Reshaping a nanobody against the plasmid maintenance system killer protein

The binder, a nanobody, covers a largely helical face of the plasmid maintenance system killer protein, where charged and polar side chains lie beside a nonpolar patch. All structures and binding effects here are computed, and only experiments could confirm them.

Target: MEIFYKTKKLAKVLNSSKLIDKNYGASANKLKIRLDDMAMADNLEILMGLPGRHHPLTGDRKGQFACDLEHPFRLIYEPANEPLPTDENNSLIYSEVTIVEIIEVKDYH

Starting binder: QVQLQESGGGLVQAGGSLRLSCAASGNDISIGARGWYRQAPGKEREFVAAISYSGYTKYADSVKGRFTISRDNAKNTVYLQMNSLKPEDTAVYYCASGLPTYWGQGTQVTVSS

A model of the two together, with the target as the first chain:
């Protein structure tokens, strides 16, 4: 899939193996694996079946997704196709999502 | 930096088999996805196959069922098993890493009719 980044800092860091190591410590290796899986997967439906417990979020983060890094950190991302591919009920069509945006790395206690 | 070393190319008759290897050396980037591309004379470089660190595989339609990609993460090595080779498979085969993309020097595969 095509990968966009919410901030210029995320784009700079996450496109550099060295900066990933420097900024993410113990999560660096899993973060590289998650980014490579995102790049390699053709769509979100495929990505959801790959390792890292990819799952949709609820509440204030409805429409966003998470996957695991080193506990307690997660990678947060969202579909970024314009327009978003939805069915007649406004439900996301996962197999038609081909673009994602990285939102943040977050600590979940 | 990642250094990629391809091996296993050569001359083979149609219907034959070859096994390509891509050994990675360098820093931790070796845990990234790895793929094979090929370029025939006068053509653009085309995707052949890729494998993620976690073992997810992708193939070009032209090689599905004939080629198998695999990896040995302990050896930082990716393999391309090429069976039922055809003259149209003749190309220089390049190994590539994930992000950032690094390329090997290529290995020649020639399939005679």
């Amino acid at each position: 899939m095509e990968i966009f980044y919410k901030t210029k800092k995320l784009a700079k860091v996450l496109n550099s193996s060295k900066l990933i190591d420097k900024n993410y410590g113990a999560s660096a290796n899993k973060l590289k694996i998650r980014l490579d899986d995102m790049a390699m997967a053709d769509n979100l439906e495929i990505l959801m079946g790959l390792p890292g417990r990819h799952h949709p979020l609820t509440g204030d983060r409805k429409g966003q997704f998470a996957c695991d890094l080193e506990h307690p950190f997660r990678l947060i991302y969202e579909p970024a196709n314009e327009p978003l591919p939805t069915d007649e009920n406004n439900s996301l069509i996962y197999s038609e999502v081909t673009i994602v945006e990285i939102i943040e790395v977050k600590d979940y206690h | 930096q990642v250094q990629l070393q391809e091996s296993g190319g050569g001359l083979v008759q149609a219907g034959g088999s070859l096994r390509l290897s891509c050994a990675a050396s360098g820093n931790d980037i070796s845990i990234g996805a790895r793929g094979w591309y090929r370029q025939a004379p006068g053509k653009e470089r085309e995707f052949v196959a890729a494998i993620s660190y976690s073992g997810y595989t992708k193939y070009a339609d032209s090689v599905k069922g004939r080629f198998t990609i695999s990896r040995d993460n302990a050896k930082n090595t990716v393999y391309l098993q090429m069976n039922s080779l055809k003259p149209e498979d003749t190309a220089v085969y390049y190994c590539a890493s994930g992000l950032p993309t690094y390329w090997g020097q290529g290995t020649q595969v020639t399939v005679s009719s």

Residues are numbered sequentially along each chain, not by an antibody scheme. Every edit is in the binder, and each candidate is built on and compared with the working design, the best so far.

Candidate 1 has histidine in place of Gly32 and threonine in place of Ser52. The predicted interaction with the target benefits. In CDR1, Gly32 only grazed target Asp36, whereas histidine also brushes Ser17 and Lys32. In CDR2, Thr52 keeps serine's contact with target Met40 and adds a hydrogen bond to Asp37, while binder Tyr56 gains contact with target Ala41. Both edits carry forward.

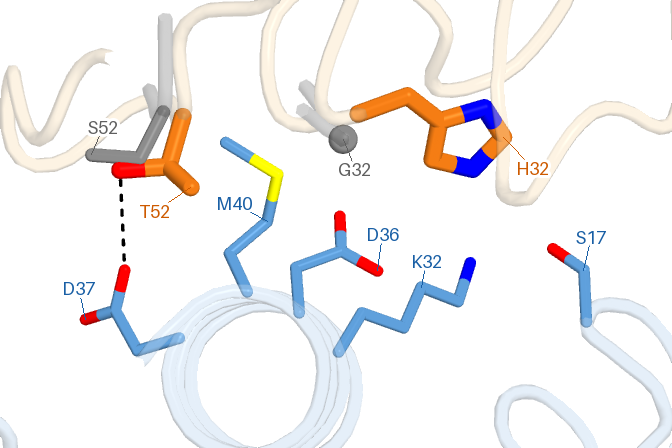
Histidine in place of Gly32 and threonine in place of Ser52 near target Lys32, Asp36 and Asp37, with old side chains gray, new ones orange and target residues blue. In every panel, a dashed line is a polar contact in that particular model; only those that persist from model to model count as bonds in the text.

Candidate 2 has glutamine in place of Ala50 and asparagine in place of Thr52. Predicted affinity decreases. Both CDR2 positions still touch target Met40, and Asn52 still bonds to Asp37. However, binder Ala33 and Tyr56 lose packing against target Asp36 and Ala41, respectively, so the larger side chains may disturb the surrounding fit.

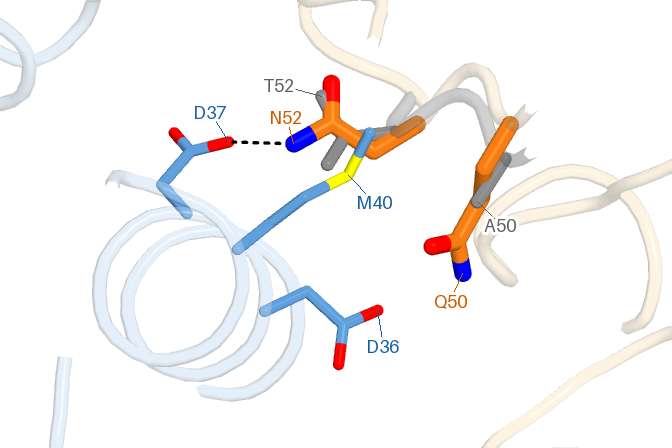
Glutamine in place of Ala50 and asparagine in place of Thr52, with target Asp37 and Met40.

Candidate 3 has methionine in place of Tyr53 and alanine in place of Ser54. The target is expected to find it a much looser partner, and no reliable binding arrangement emerges. Tyr53 lay against target Ile33, while Ser54 touched Pro51 and hydrogen-bonded to Asp37. Alanine cannot make that side-chain bond, though either edit could be responsible.

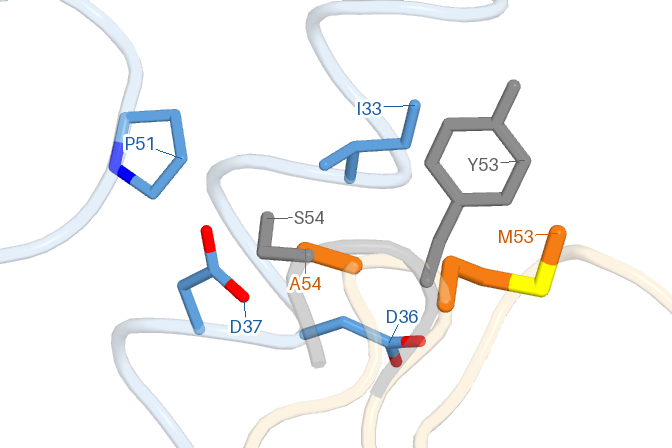
Methionine in place of Tyr53 and alanine in place of Ser54, with target Ile33, Asp37 and Pro51.

Candidate 4 has alanine in place of Thr57 and lysine in place of Gly98. The modelled interaction benefits. Position 57 makes no lasting contact either way. In CDR3, lysine reaches target Ser17 with a hydrogen bond that glycine lacked, and binder His32 now rests on target Lys32 and bonds to Asp36. These additions plausibly explain the gain, and both edits stay.

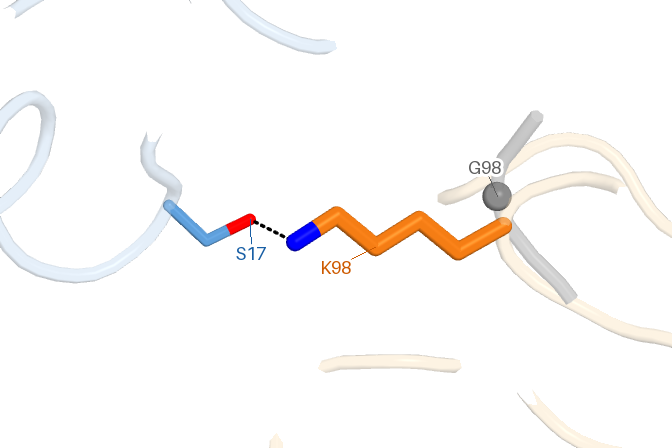
Lysine in place of Gly98, with target Ser17.

Candidate 5 has phenylalanine in place of Leu99 and glycine in place of Pro100. Computed affinity increases. Neither old CDR3 residue held steady contact, but the aromatic ring now lies against target Asp36, Ala39 and Met40. Gly100 stays off the target, though its flexibility may help the ring settle. Both edits join the working design.

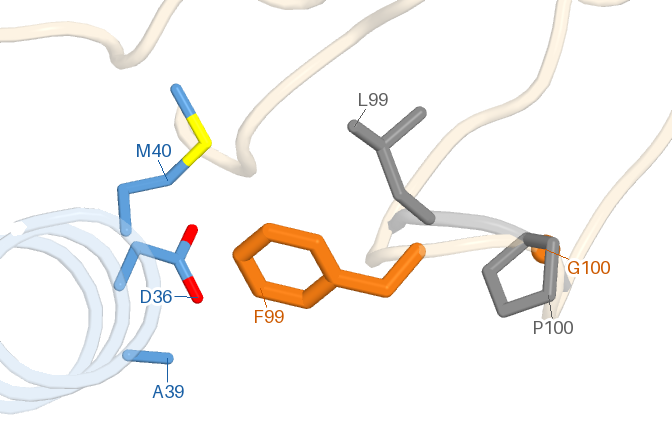
Phenylalanine in place of Leu99 and glycine in place of Pro100, with target Asp36, Ala39 and Met40.

Candidate 6 has serine in place of His32 and arginine in place of Tyr53. The target is predicted to find it a looser partner. Histidine bonded to target Ser17 and Asp36 and leaned on Lys32; serine, apparently too short to bridge them, merely skims Asp36. Arg53 keeps tyrosine's contact with target Ile33.

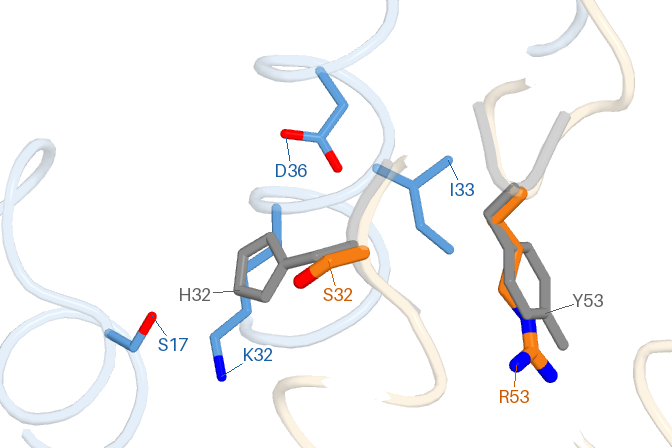
Serine in place of His32 and arginine in place of Tyr53, with target Ser17, Ile33 and Asp36.

Candidate 7 has serine in place of Thr52 and tryptophan in place of Phe99. The predicted interaction suffers. Ser52 bonds to target Asp37 but no longer packs against it. Tryptophan leaves target Ala39 and Met40 for a broad patch including Leu14, Ile20 and Leu35, and bonds to Asp36. Binder His32 loses its bonds and packing, suggesting that the larger ring displaces a useful neighbor.

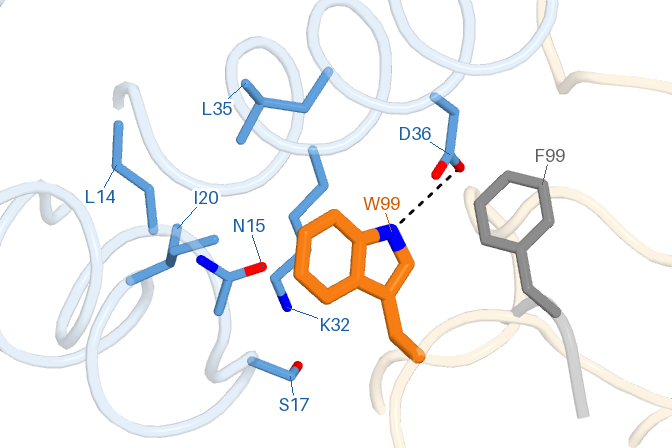
Tryptophan in place of Phe99 near target Leu14, Ile20, Leu35 and Asp36, with the old binder laid onto the new pose.

Candidate 8 has tryptophan in place of His32 and isoleucine in place of Tyr56. Predicted affinity decreases. Trp32 packs more widely and still bonds to target Ser17, but not to Asp36. Ile56 keeps target Met40 and Leu50 while giving up Ala41 and Ile46, so it seems to cover the nonpolar patch less well than a ring.

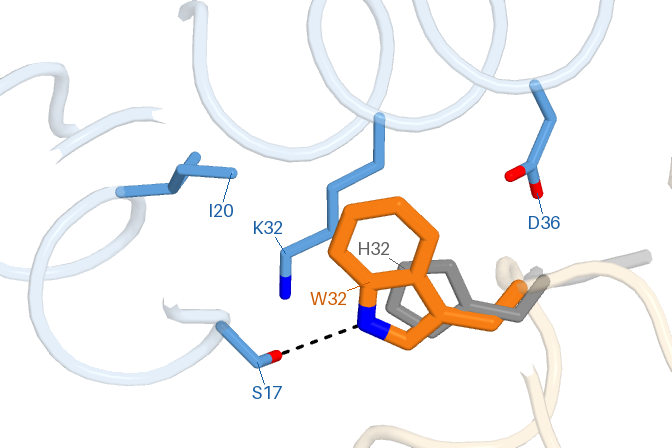
Tryptophan in place of His32, with target Ser17, Ile20, Lys32 and Asp36.

Candidate 9 has leucine in place of Ile51 and asparagine in place of Ser54. The target is expected to find it a far looser partner, with no dependable placement of the binder. Ile51 only grazed target Met40 and may mainly support CDR2. Asparagine may be too long for serine's position between target Asp37 and Pro51.

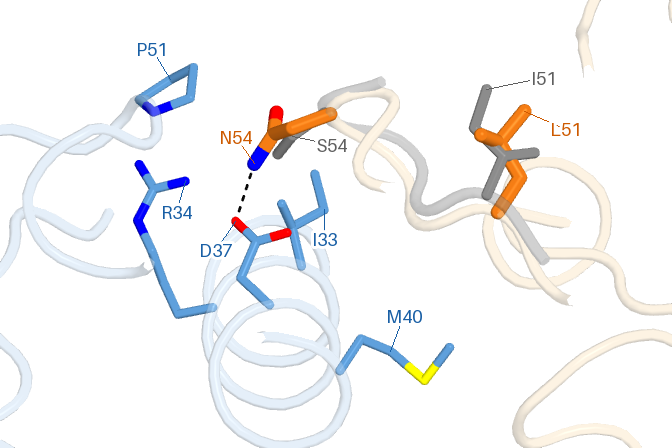
Leucine in place of Ile51 and asparagine in place of Ser54, with target Asp37, Met40 and Pro51.

Candidate 10 has valine in place of Ile31 and tyrosine in place of Ile51. The modelled interaction suffers greatly, and the binding position is uncertain. Ile31 rested on target Asn29 and Lys32, while Ile51 hardly met the target. Shorter reach in CDR1 or crowding within CDR2 could be the cause.

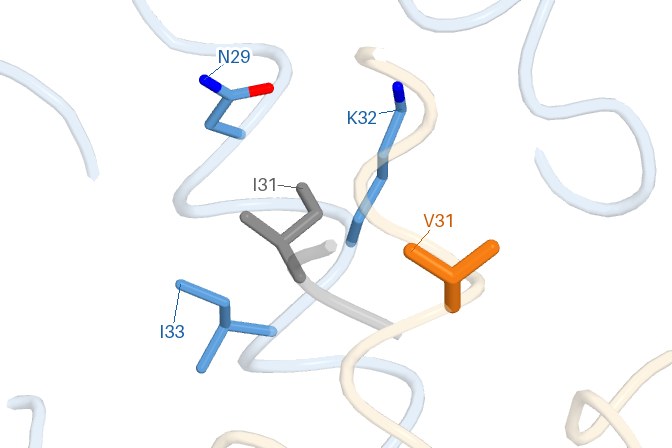
Valine in place of Ile31 near target Asn29, Lys32 and Ile33, with the variant laid onto the earlier design's pose.

Candidate 11 has serine in place of Ala33 and arginine in place of Lys58. Computed affinity drops sharply. Ser33 retains the backbone bond to target Asp36 but loses the packing. Arginine preserves lysine's salt bridge to target Asp42, yet not its bond to the Met40 backbone, and binder His32 loses its hold too. Conserving charge apparently does not guarantee fit.

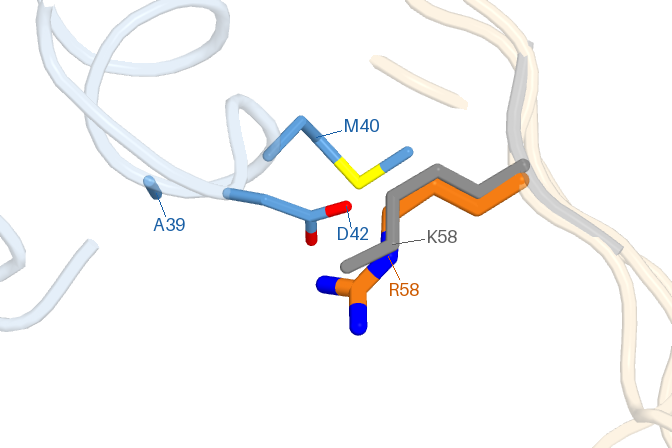
Arginine in place of Lys58, with target Ala39, Met40 and Asp42.

Candidate 12 has leucine in place of Asp28 and tryptophan in place of Lys58. The target is predicted to find it a much looser partner. The salt bridges from these positions to target Lys32 and Asp42 both disappear. The binder sits differently, with Leu28 on target Leu50 and Trp58 making no lasting contact, which suggests the charges help orient it.

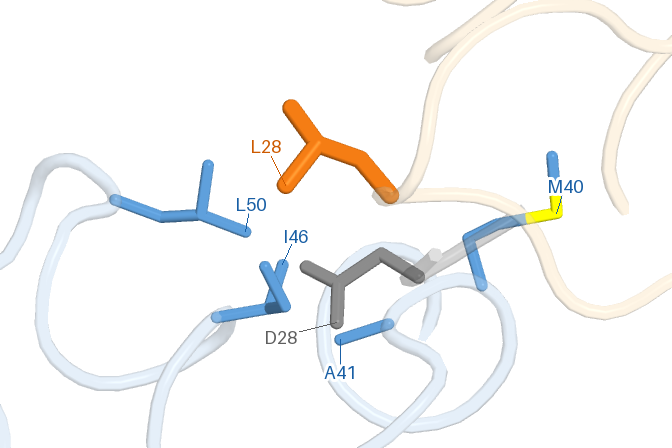
Leucine in place of Asp28 near target Ile46 and Leu50, with the old binder laid onto the new pose.

Candidate 13 has glutamine in place of Asp28 and methionine in place of Ala50. The predicted interaction is essentially unaffected. Position 28 trades its salt bridge with target Lys32 for a backbone hydrogen bond, but also sheds a like charge near target Asp21, so the effects may cancel. Met50, like alanine, touches target Met40. The working design stands.

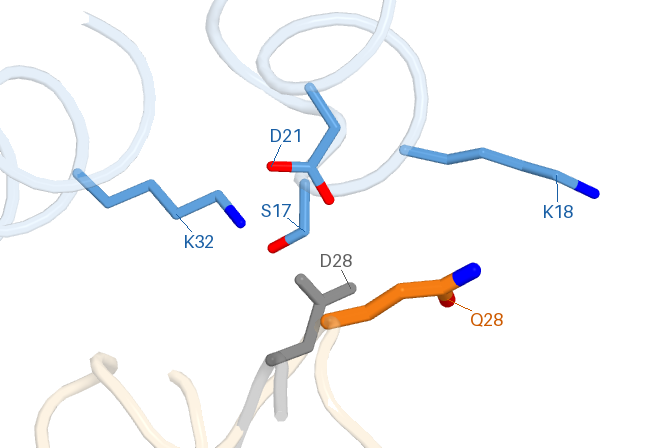
Glutamine in place of Asp28, with target Asp21 and Lys32.

Candidate 14 has proline in place of Asp28 and arginine in place of Tyr56. Predicted affinity falls steeply. The binder adopts another orientation: Pro28 leaves target Lys32 for Ile46 and Leu50, and Arg56 only skims target Glu2. A charged side chain probably suits tyrosine's nonpolar site poorly, although proline may also distort CDR1.

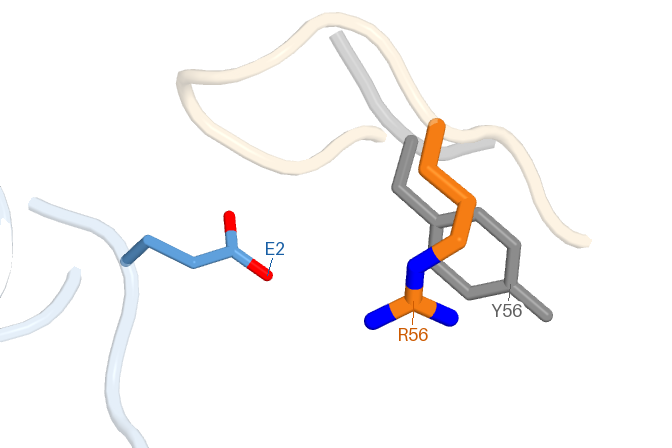
Arginine in place of Tyr56 near target Glu2, with the old binder laid onto the new pose.

Candidate 15 has tyrosine in place of Asp28 and asparagine in place of Ala33. The target is expected to find it a far looser partner. Tyr28 exchanges the salt bridge to target Lys32 for contact with Ser17. Asn33 keeps alanine's contacts with target Asp36, but binder Phe99 loses its own there. These modest changes do not fully explain so large a loss.

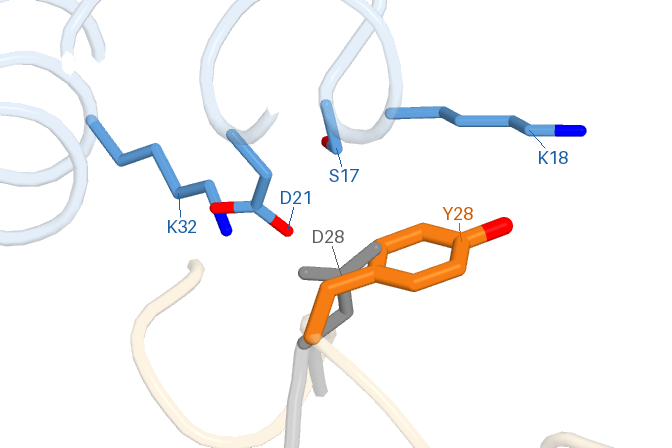
Tyrosine in place of Asp28, with target Ser17, Asp21 and Lys32.

Candidate 16 has leucine in place of Thr52 and valine in place of Ser54. The modelled interaction suffers heavily. Both side chains still touch the target, but neither can hydrogen-bond to its Asp37, probably leaving that charge poorly satisfied. The binder shifts, and its His32, Lys58 and Lys98 each lose a hydrogen bond.

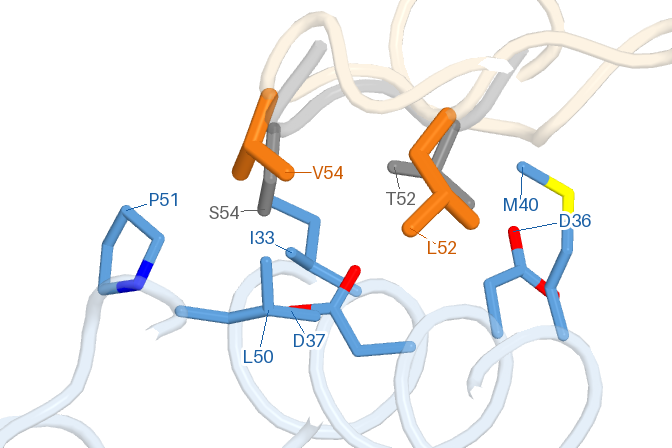
Leucine in place of Thr52 and valine in place of Ser54, with target Asp37, Met40 and Pro51.

Candidate 17 has histidine in place of Ser54 and asparagine in place of Phe99. Computed affinity decreases markedly. His54 still touches target Pro51, but neither it nor binder Thr52 bonds to target Asp37. Asn99 makes none of the ring's contacts. Binder Lys98 swaps target Ser17 for a salt bridge with Asp36, apparently too little compensation.

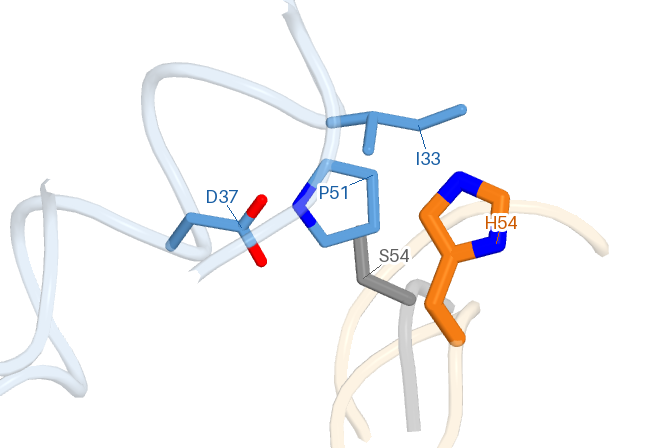
Histidine in place of Ser54, with target Ile33, Asp37 and Pro51.

Candidate 18 has glutamate in place of Asp28 and phenylalanine in place of Tyr56. The target is predicted to find it a largely unchanged partner. Glu28 bonds to target Ser17 instead of pairing with Lys32. Phe56 preserves the packing on target Met40, Ala41, Ile46 and Leu50, suggesting that the ring matters more than the hydroxyl. The working design stands.

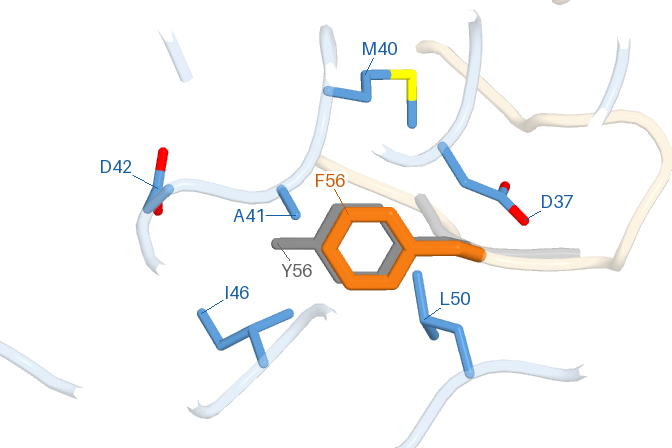
Phenylalanine in place of Tyr56, with target Met40, Ala41, Ile46 and Leu50.

Candidate 5 is the best overall, carrying His32, Thr52, Ala57, Lys98, Phe99 and Gly100. Its interface is confidently modelled, and it is predicted to bind far better than the starting design.

Final binder: QVQLQESGGGLVQAGGSLRLSCAASGNDISIHARGWYRQAPGKEREFVAAITYSGYAKYADSVKGRFTISRDNAKNTVYLQMNSLKPEDTAVYYCASKFGTYWGQGTQVTVSS

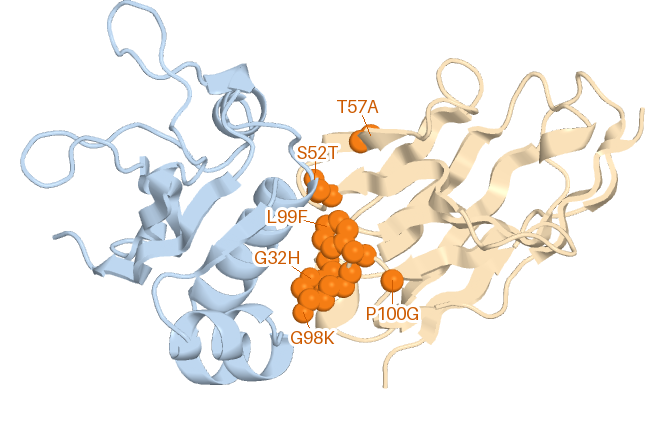
The final complex, with the target pale blue, the binder pale orange and side chains that differ from the start as orange spheres.

Because the edits come in pairs, individual preferences remain inferences. The predictions favor small hydroxyl-bearing side chains, binder Thr52 and Ser54, facing target Asp37. They favor binder His32 bridging target Ser17 and Asp36, with binder Ala33 and Lys98 supporting it. On the nonpolar patch around target Met40, they favor tyrosine or phenylalanine at binder position 56 and phenylalanine at 99. At the edges, they favor binder Lys58 pairing with target Asp42, and an acidic or amide side chain at binder position 28. They weigh against stripping Asp37 of its hydrogen bonds, replacing binder Ile51, putting nonpolar or aromatic residues at 28, and adding tryptophans whose extra contact comes at the cost of established bonds.